# Which side chains suit the surface of a BrnT family toxin?

A tyrosine on a helix near the C-terminus marks this site on the target, a bacterial BrnT family toxin. Around it lie charged and nonpolar helix residues, a hydrophobic patch of strand and the tail of the chain. The binder is a helical minibinder of 81 residues. Every structure and outcome here is computed, with nothing measured in a lab.

Target sequence: MEFEWDEHKNQQNQKKHGLRFEEAQEIFQGIVFTSIDERFDYDEEIREITIGAIQGIVVVTVAHTERNGKIRLISARKATPKERRQYYEYLAETS

Starting binder: SNPNAKIYTERAFAELADVDRKLKNVDITLEELELIKEMLEFFLRSAEKYGDDSPRVKYLISELKNYIKIVEKKIAEKKAQ

At the start, the binder's second helix lays E38, M39 and F42 against that tyrosine, Y88, while its first helix reaches the target's Q55, I57 and A92. Each step makes one or more swaps in the best binder so far, called the reference, and is compared with it.

## The central tyrosine and the strand patch

What does M39->Y do in the second helix? It brings a large predicted loss. The binder's M39 rests against target Y88, and with tyrosine there the binder cannot be placed reliably. A flexible methionine probably fits a space that a rigid ring with a polar tip cannot.

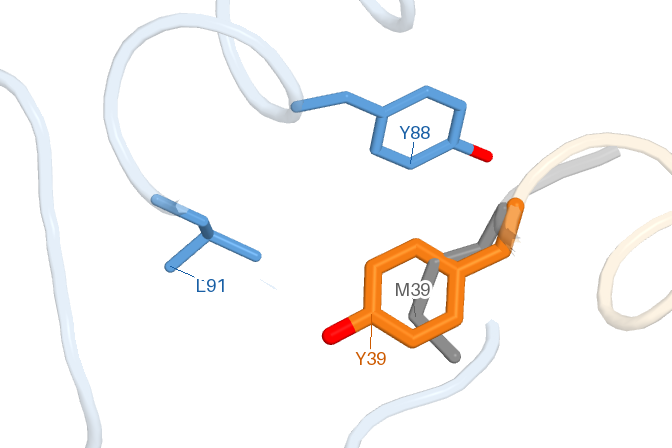
M39->Y beside target Y88 and L91, with the old side chain in gray, the new one in orange and target residues in blue. Each close-up shows one of several predicted models, with close polar atoms joined by dashes; some don't hold up in repeat predictions, and the text doesn't count them.

How does I28->L fare, in the loop before the second helix? The modelled interaction gets much stronger, and this variant becomes the reference. I28 has no lasting contact with the target, whereas L28 grazes target I57. Elsewhere, binder Y8 gains a backbone-to-backbone hydrogen bond with target A92. Leucine may help the loop settle, though so light a contact hardly explains the size of the gain.

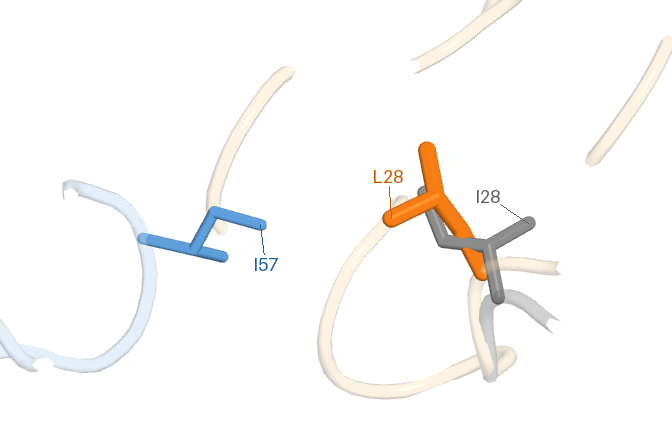
I28->L with target I57.

## The first helix and the target's loops

What follows from reversing a charge with E15->K? The swap is expected to reduce affinity sharply. E15 only brushes target L91, while K15 hydrogen-bonds to the backbone of target G56, and the bond between binder Y8 and target A92 disappears. Lysine may tug the helix into a less favorable position, so a new hydrogen bond need not be a net benefit.

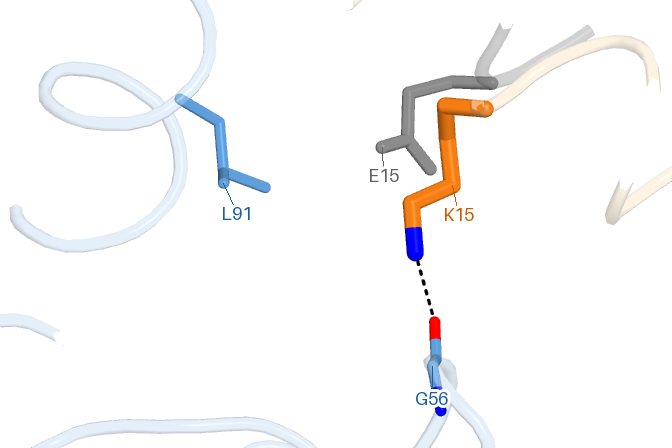
E15->K with target G56 and L91.

And R11->H, one turn earlier on that helix? It underperforms badly in silico. R11 lies against target I31 and L91 and hydrogen-bonds to the backbone of T94. H11 instead bonds to the target's G56 backbone and meets I57 and Y88. The whole binder shifts, bringing its F42 onto target R85 and breaking the Y8 backbone bond. Histidine seems too short to hold arginine's place by the tail.

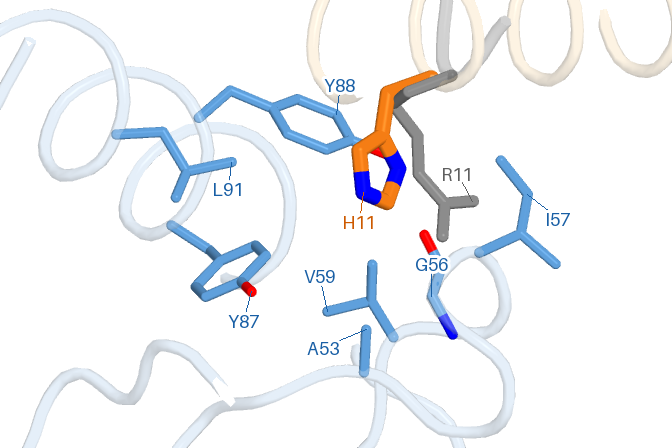
R11->H with target G56, I57, Y88 and L91 among the residues drawn, the old binder overlaid on the new pose.

## The second helix and its charged partners

What happens with E38->Y? The predicted effect is strongly negative. E38 sits against target R84 and Y88, forming a salt bridge with the first and a hydrogen bond with the second. The variant has no dependable bound arrangement, plausibly because tyrosine removes the charge and adds bulk.

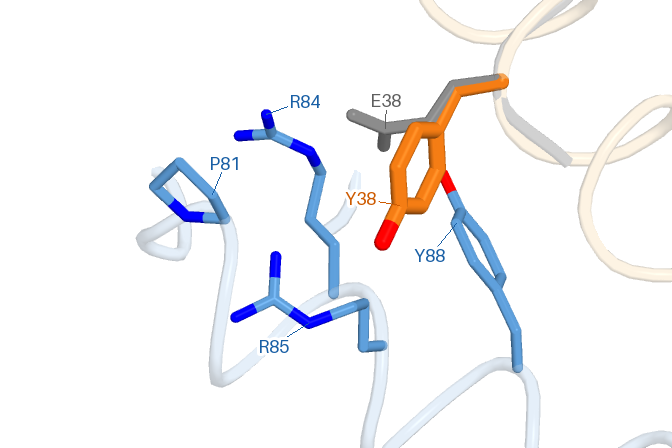
E38->Y overlaid on the earlier pose, with target P81, R84, R85 and Y88.

How do E31->A + E38->K + F42->V work together? They give a large predicted loss, and the binder's position becomes uncertain. In the reference, E31 and E38 pair with target K78 and R84, and F42 covers target Y88 and E89. The swaps remove both acids, put a positive charge near R84 and shrink a hydrophobic side chain. Each could hurt, but their shares cannot be separated.

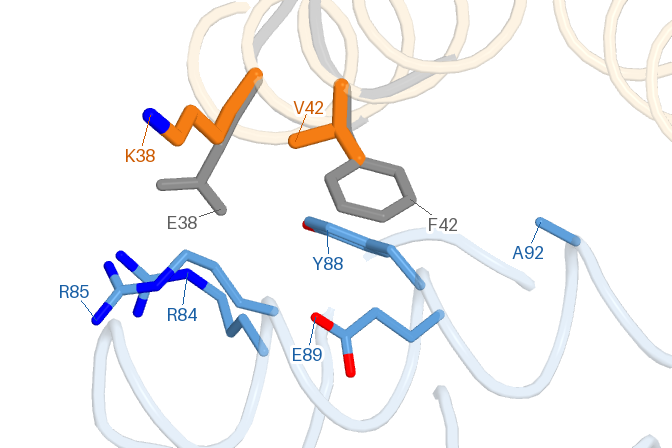
F42->V and E38->K overlaid on the earlier pose, with target R84, R85, Y88, E89 and A92.

## The target's tail and the helix leading to it

What comes of A5->I + I7->N + E15->I, all in the first helix? The combination outperforms the reference in silico and replaces it. Position 5 loses its faint contact with target E93, position 7 trades a light touch on A92 for one on T94, and position 15 still skims L91. Binder R11 gains a hydrogen bond to the target's L91 backbone, which may help, though no single swap can take the credit. The Y8 backbone bond goes again, so its loss alone is unlikely to explain the earlier setbacks.

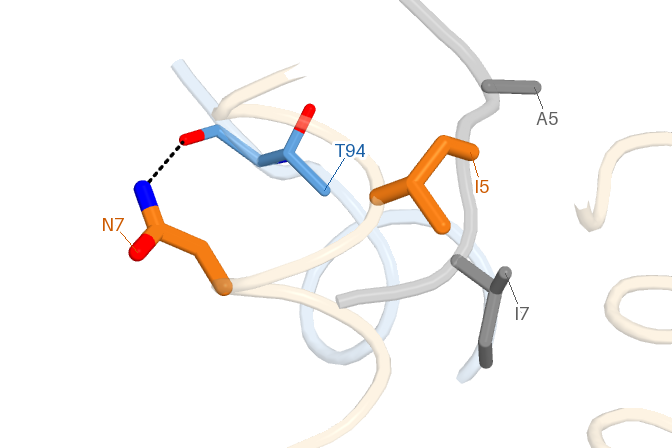
I7->N and A5->I with target T94, the old binder overlaid on the new pose.

What about N4->Y + A17->E + F42->I? The modelled interaction gets much weaker. Y4, in the opening loop, meets target S95, position 17 stays clear of the target, and I42 adds target R85 to its neighbors Y88 and E89. Binder R11 and S46 gain hydrogen bonds to the target backbone at E93 and A92, and L35 reaches target I57. However, binder E38 loses its close fit against R84 and its hydrogen bond to Y88. That may outweigh the additions, whichever swap causes it.

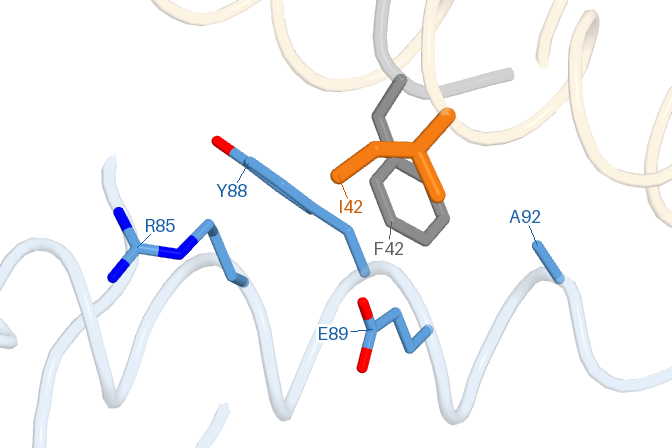
F42->I with target R85, Y88, E89 and A92.

## Charged side chains around the rim

What is the effect of K22->V, late in the first helix? A steep drop in affinity is expected. K22 lies along target Q55 and I57 and hydrogen-bonds to the Q55 backbone, while valine keeps only I57. Binder R21 picks up a bond to that backbone, but E31, E32 and L35 lose their respective contacts with target K78, I57 and V58. Lysine appears to help seat this end of the binder.

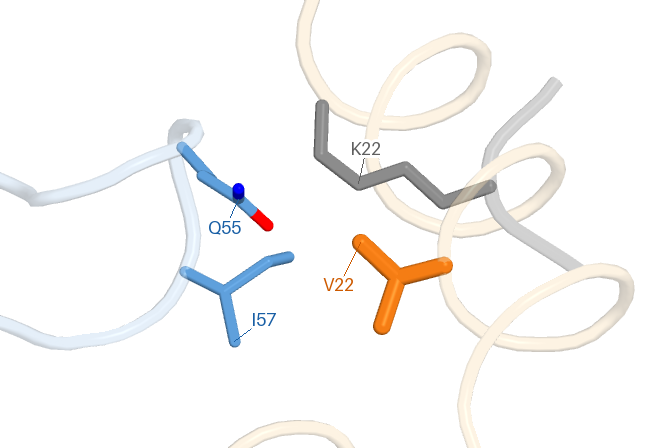
K22->V with target Q55 and I57.

Where does E31->W lead, early in the second helix? To a predicted loss. The salt bridge from binder E31 to target K78 gives way to glancing contacts with K78 and R84. A large neutral ring apparently offers these positive residues less than an acid does.

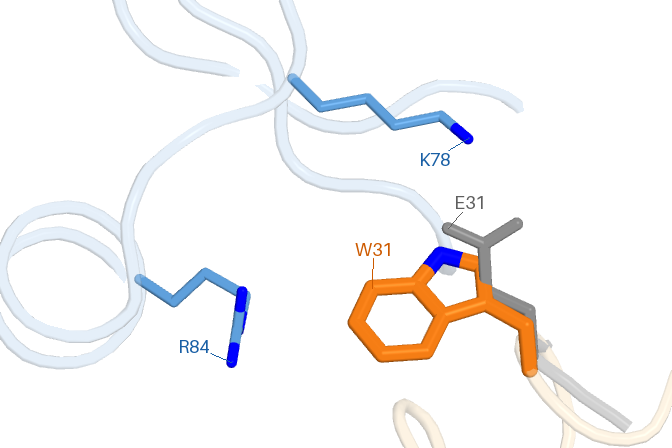
E31->W with target K78 and R84.

How does R11->M compare? It underperforms in silico. Methionine keeps the contact with target I31 and adds S95, but the hydrogen bond to the L91 backbone is gone. Taken with the histidine result, this suggests that the position benefits from both length and a tip that donates hydrogen bonds.

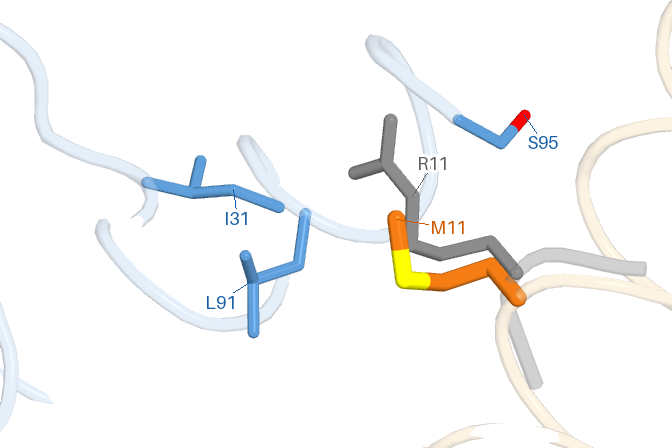
R11->M with target I31, L91 and S95.

## Along the second helix

What does an added hydroxyl do in F43->Y? Its predicted effect is strongly negative. F43 nestles against target L91 and A92, whereas Y43 makes only marginal contact with them. The hydroxyl probably suits this nonpolar spot poorly, through either its size or its need for a polar partner.

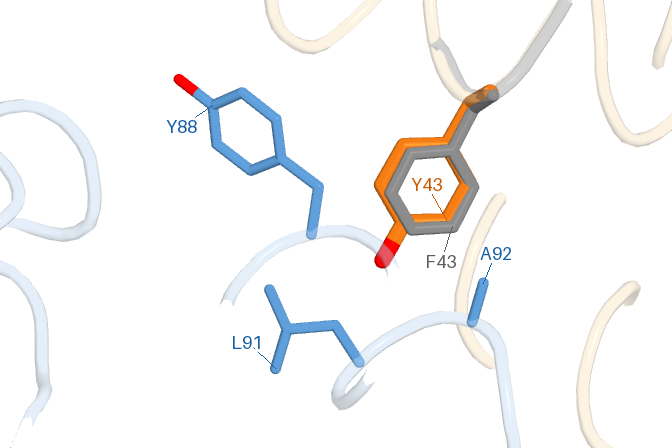
F43->Y with target Y88, L91 and A92.

What does L30->E bring? The modelled interaction is essentially unchanged, and the reference keeps its leucine. Neither side chain has a persistent contact with the target, which probably explains why such different chemistry is tolerated.

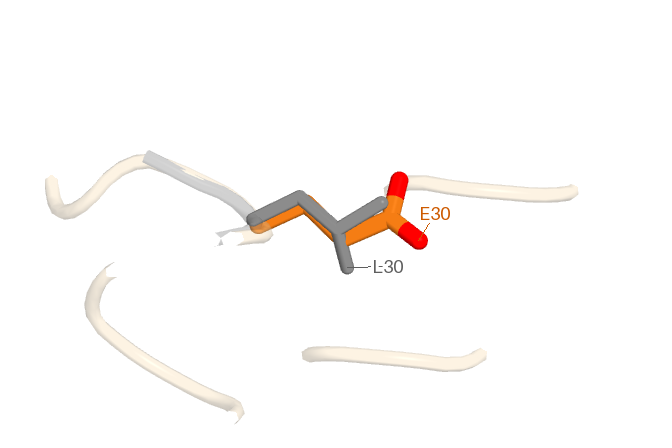
L30->E, with no target residue near enough to be drawn.

How does the binder respond to K22->E + F42->H + F43->Y? There is a large predicted loss, and no trustworthy complex emerges. The swaps remove the lysine that bonds to target Q55 and add polarity to the rings facing target Y88, E89, L91 and A92. F43->Y is very costly alone, so this step says little about the other swaps individually.

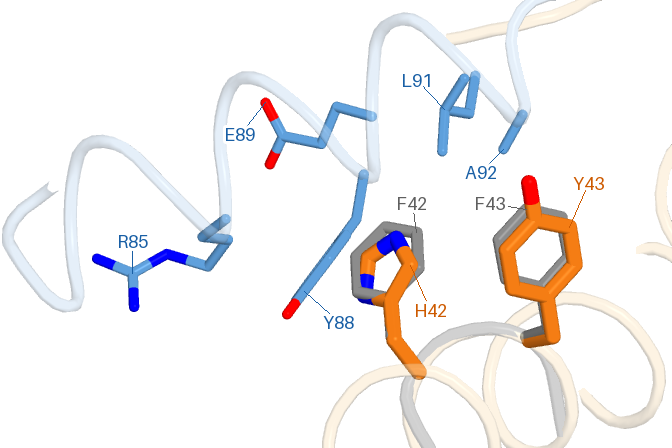
F42->H and F43->Y overlaid on the earlier pose, with target R85, Y88, E89, L91 and A92.

What if an acid is shortened, as in E38->D? The modelled interaction weakens greatly. Aspartate retains the salt bridge with target R84, but loses the hydrogen bond to Y88 and the snug contact with both residues. Charge alone seems insufficient: glutamate's extra methylene probably lets it serve both partners at once.

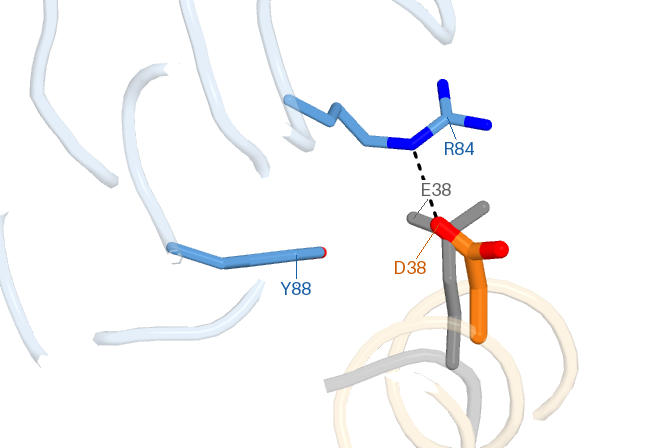
E38->D with target R84 and Y88.

How does F43->M turn out? It is expected to reduce affinity substantially. Methionine is nonpolar too, yet it holds no stable contact where phenylalanine meets target L91 and A92. Since tyrosine also fares poorly, the spot appears to prefer a flat ring with no polar group.

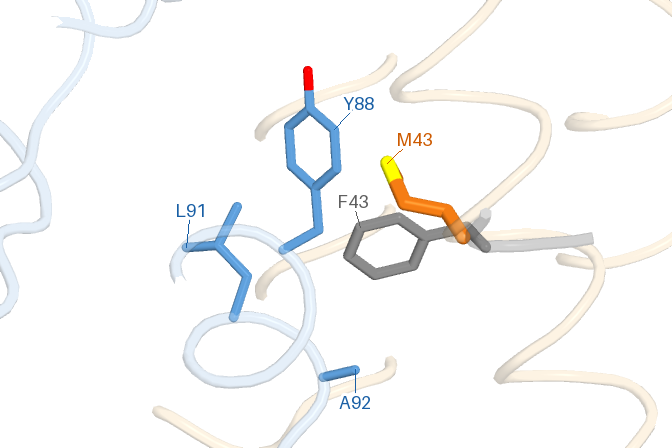
F43->M with target Y88, L91 and A92.

## Both ends of the first helix

What results from K22->M? The variant underperforms by a wide margin in silico. Methionine still leans on target I57 but loses Q55, backbone hydrogen bond included, and a new contact between binder R11 and target L91 does not compensate. Methionine is nearly as long as lysine, so the missing amino group is the likely problem, as it may be with valine.

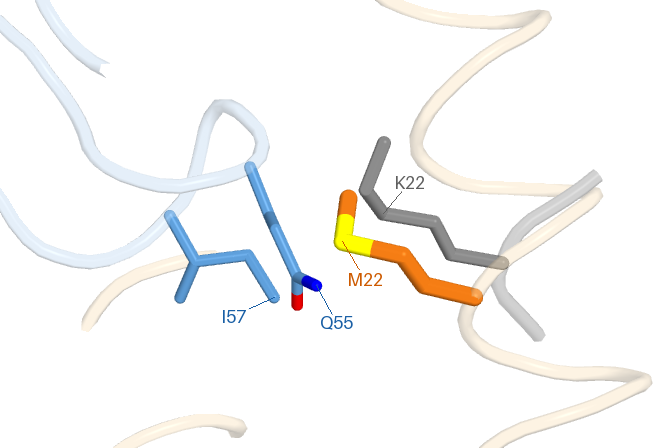
K22->M with target Q55 and I57.

And what does Y8->I do? It is expected to enhance affinity, and it is carried forward. Y8 presses against target A92, which I8 only just reaches, while binder R11 gains contact with target L91. The smaller side chain may let the helix settle better. Yet the same R11 contact appears in losing variants, so the contacts do not fully explain the gain.

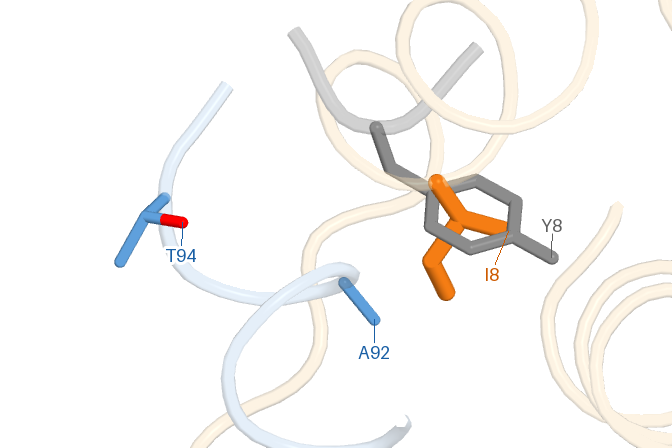
Y8->I with target A92 and T94.

## The interface as a whole

The best design of the series carries A5->I + I7->N + Y8->I + E15->I + I28->L. It far outperforms the start in silico, and its interface is predicted with confidence. Binder N7 now rests on target S95, and R11 hydrogen-bonds to the target backbone at both L91 and T94.

Final binder: SNPNIKNITERAFAILADVDRKLKNVDLTLEELELIKEMLEFFLRSAEKYGDDSPRVKYLISELKNYIKIVEKKIAEKKAQ

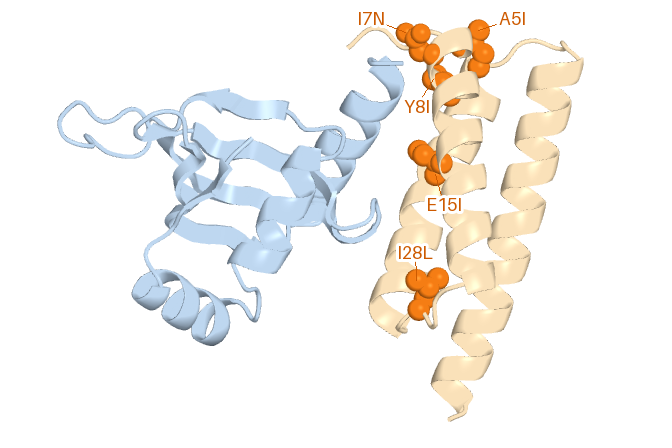
The whole final complex, with the target in pale blue, the binder in pale orange and side chains that differ from the start as orange spheres.

So what does this target want from a binder? At the center, the predictions favor a glutamate at binder position 38 that reaches both R84 and Y88 of the target, a flexible methionine at 39 against Y88, and phenylalanine at 43 against L91 and A92. Phenylalanine is also retained at 42, although its replacements appear only alongside other swaps. Binder E32, L35 and I36 cover the target's I57 and V58, with no alternatives tested.

At the rim, the predictions favor long, charged binder side chains: R11 and K22 to donate hydrogen bonds to the target backbone, and E31 to pair with target K78. The predicted gains come from lightly engaged positions around these anchors, notably leucine at 28 and isoleucine at 8. The swaps to avoid are those that put tyrosine at 38, 39 or 43, shorten the acid at 38, remove the ring at 43, place lysine at 15, or trade a charged anchor for a hydrophobic side chain.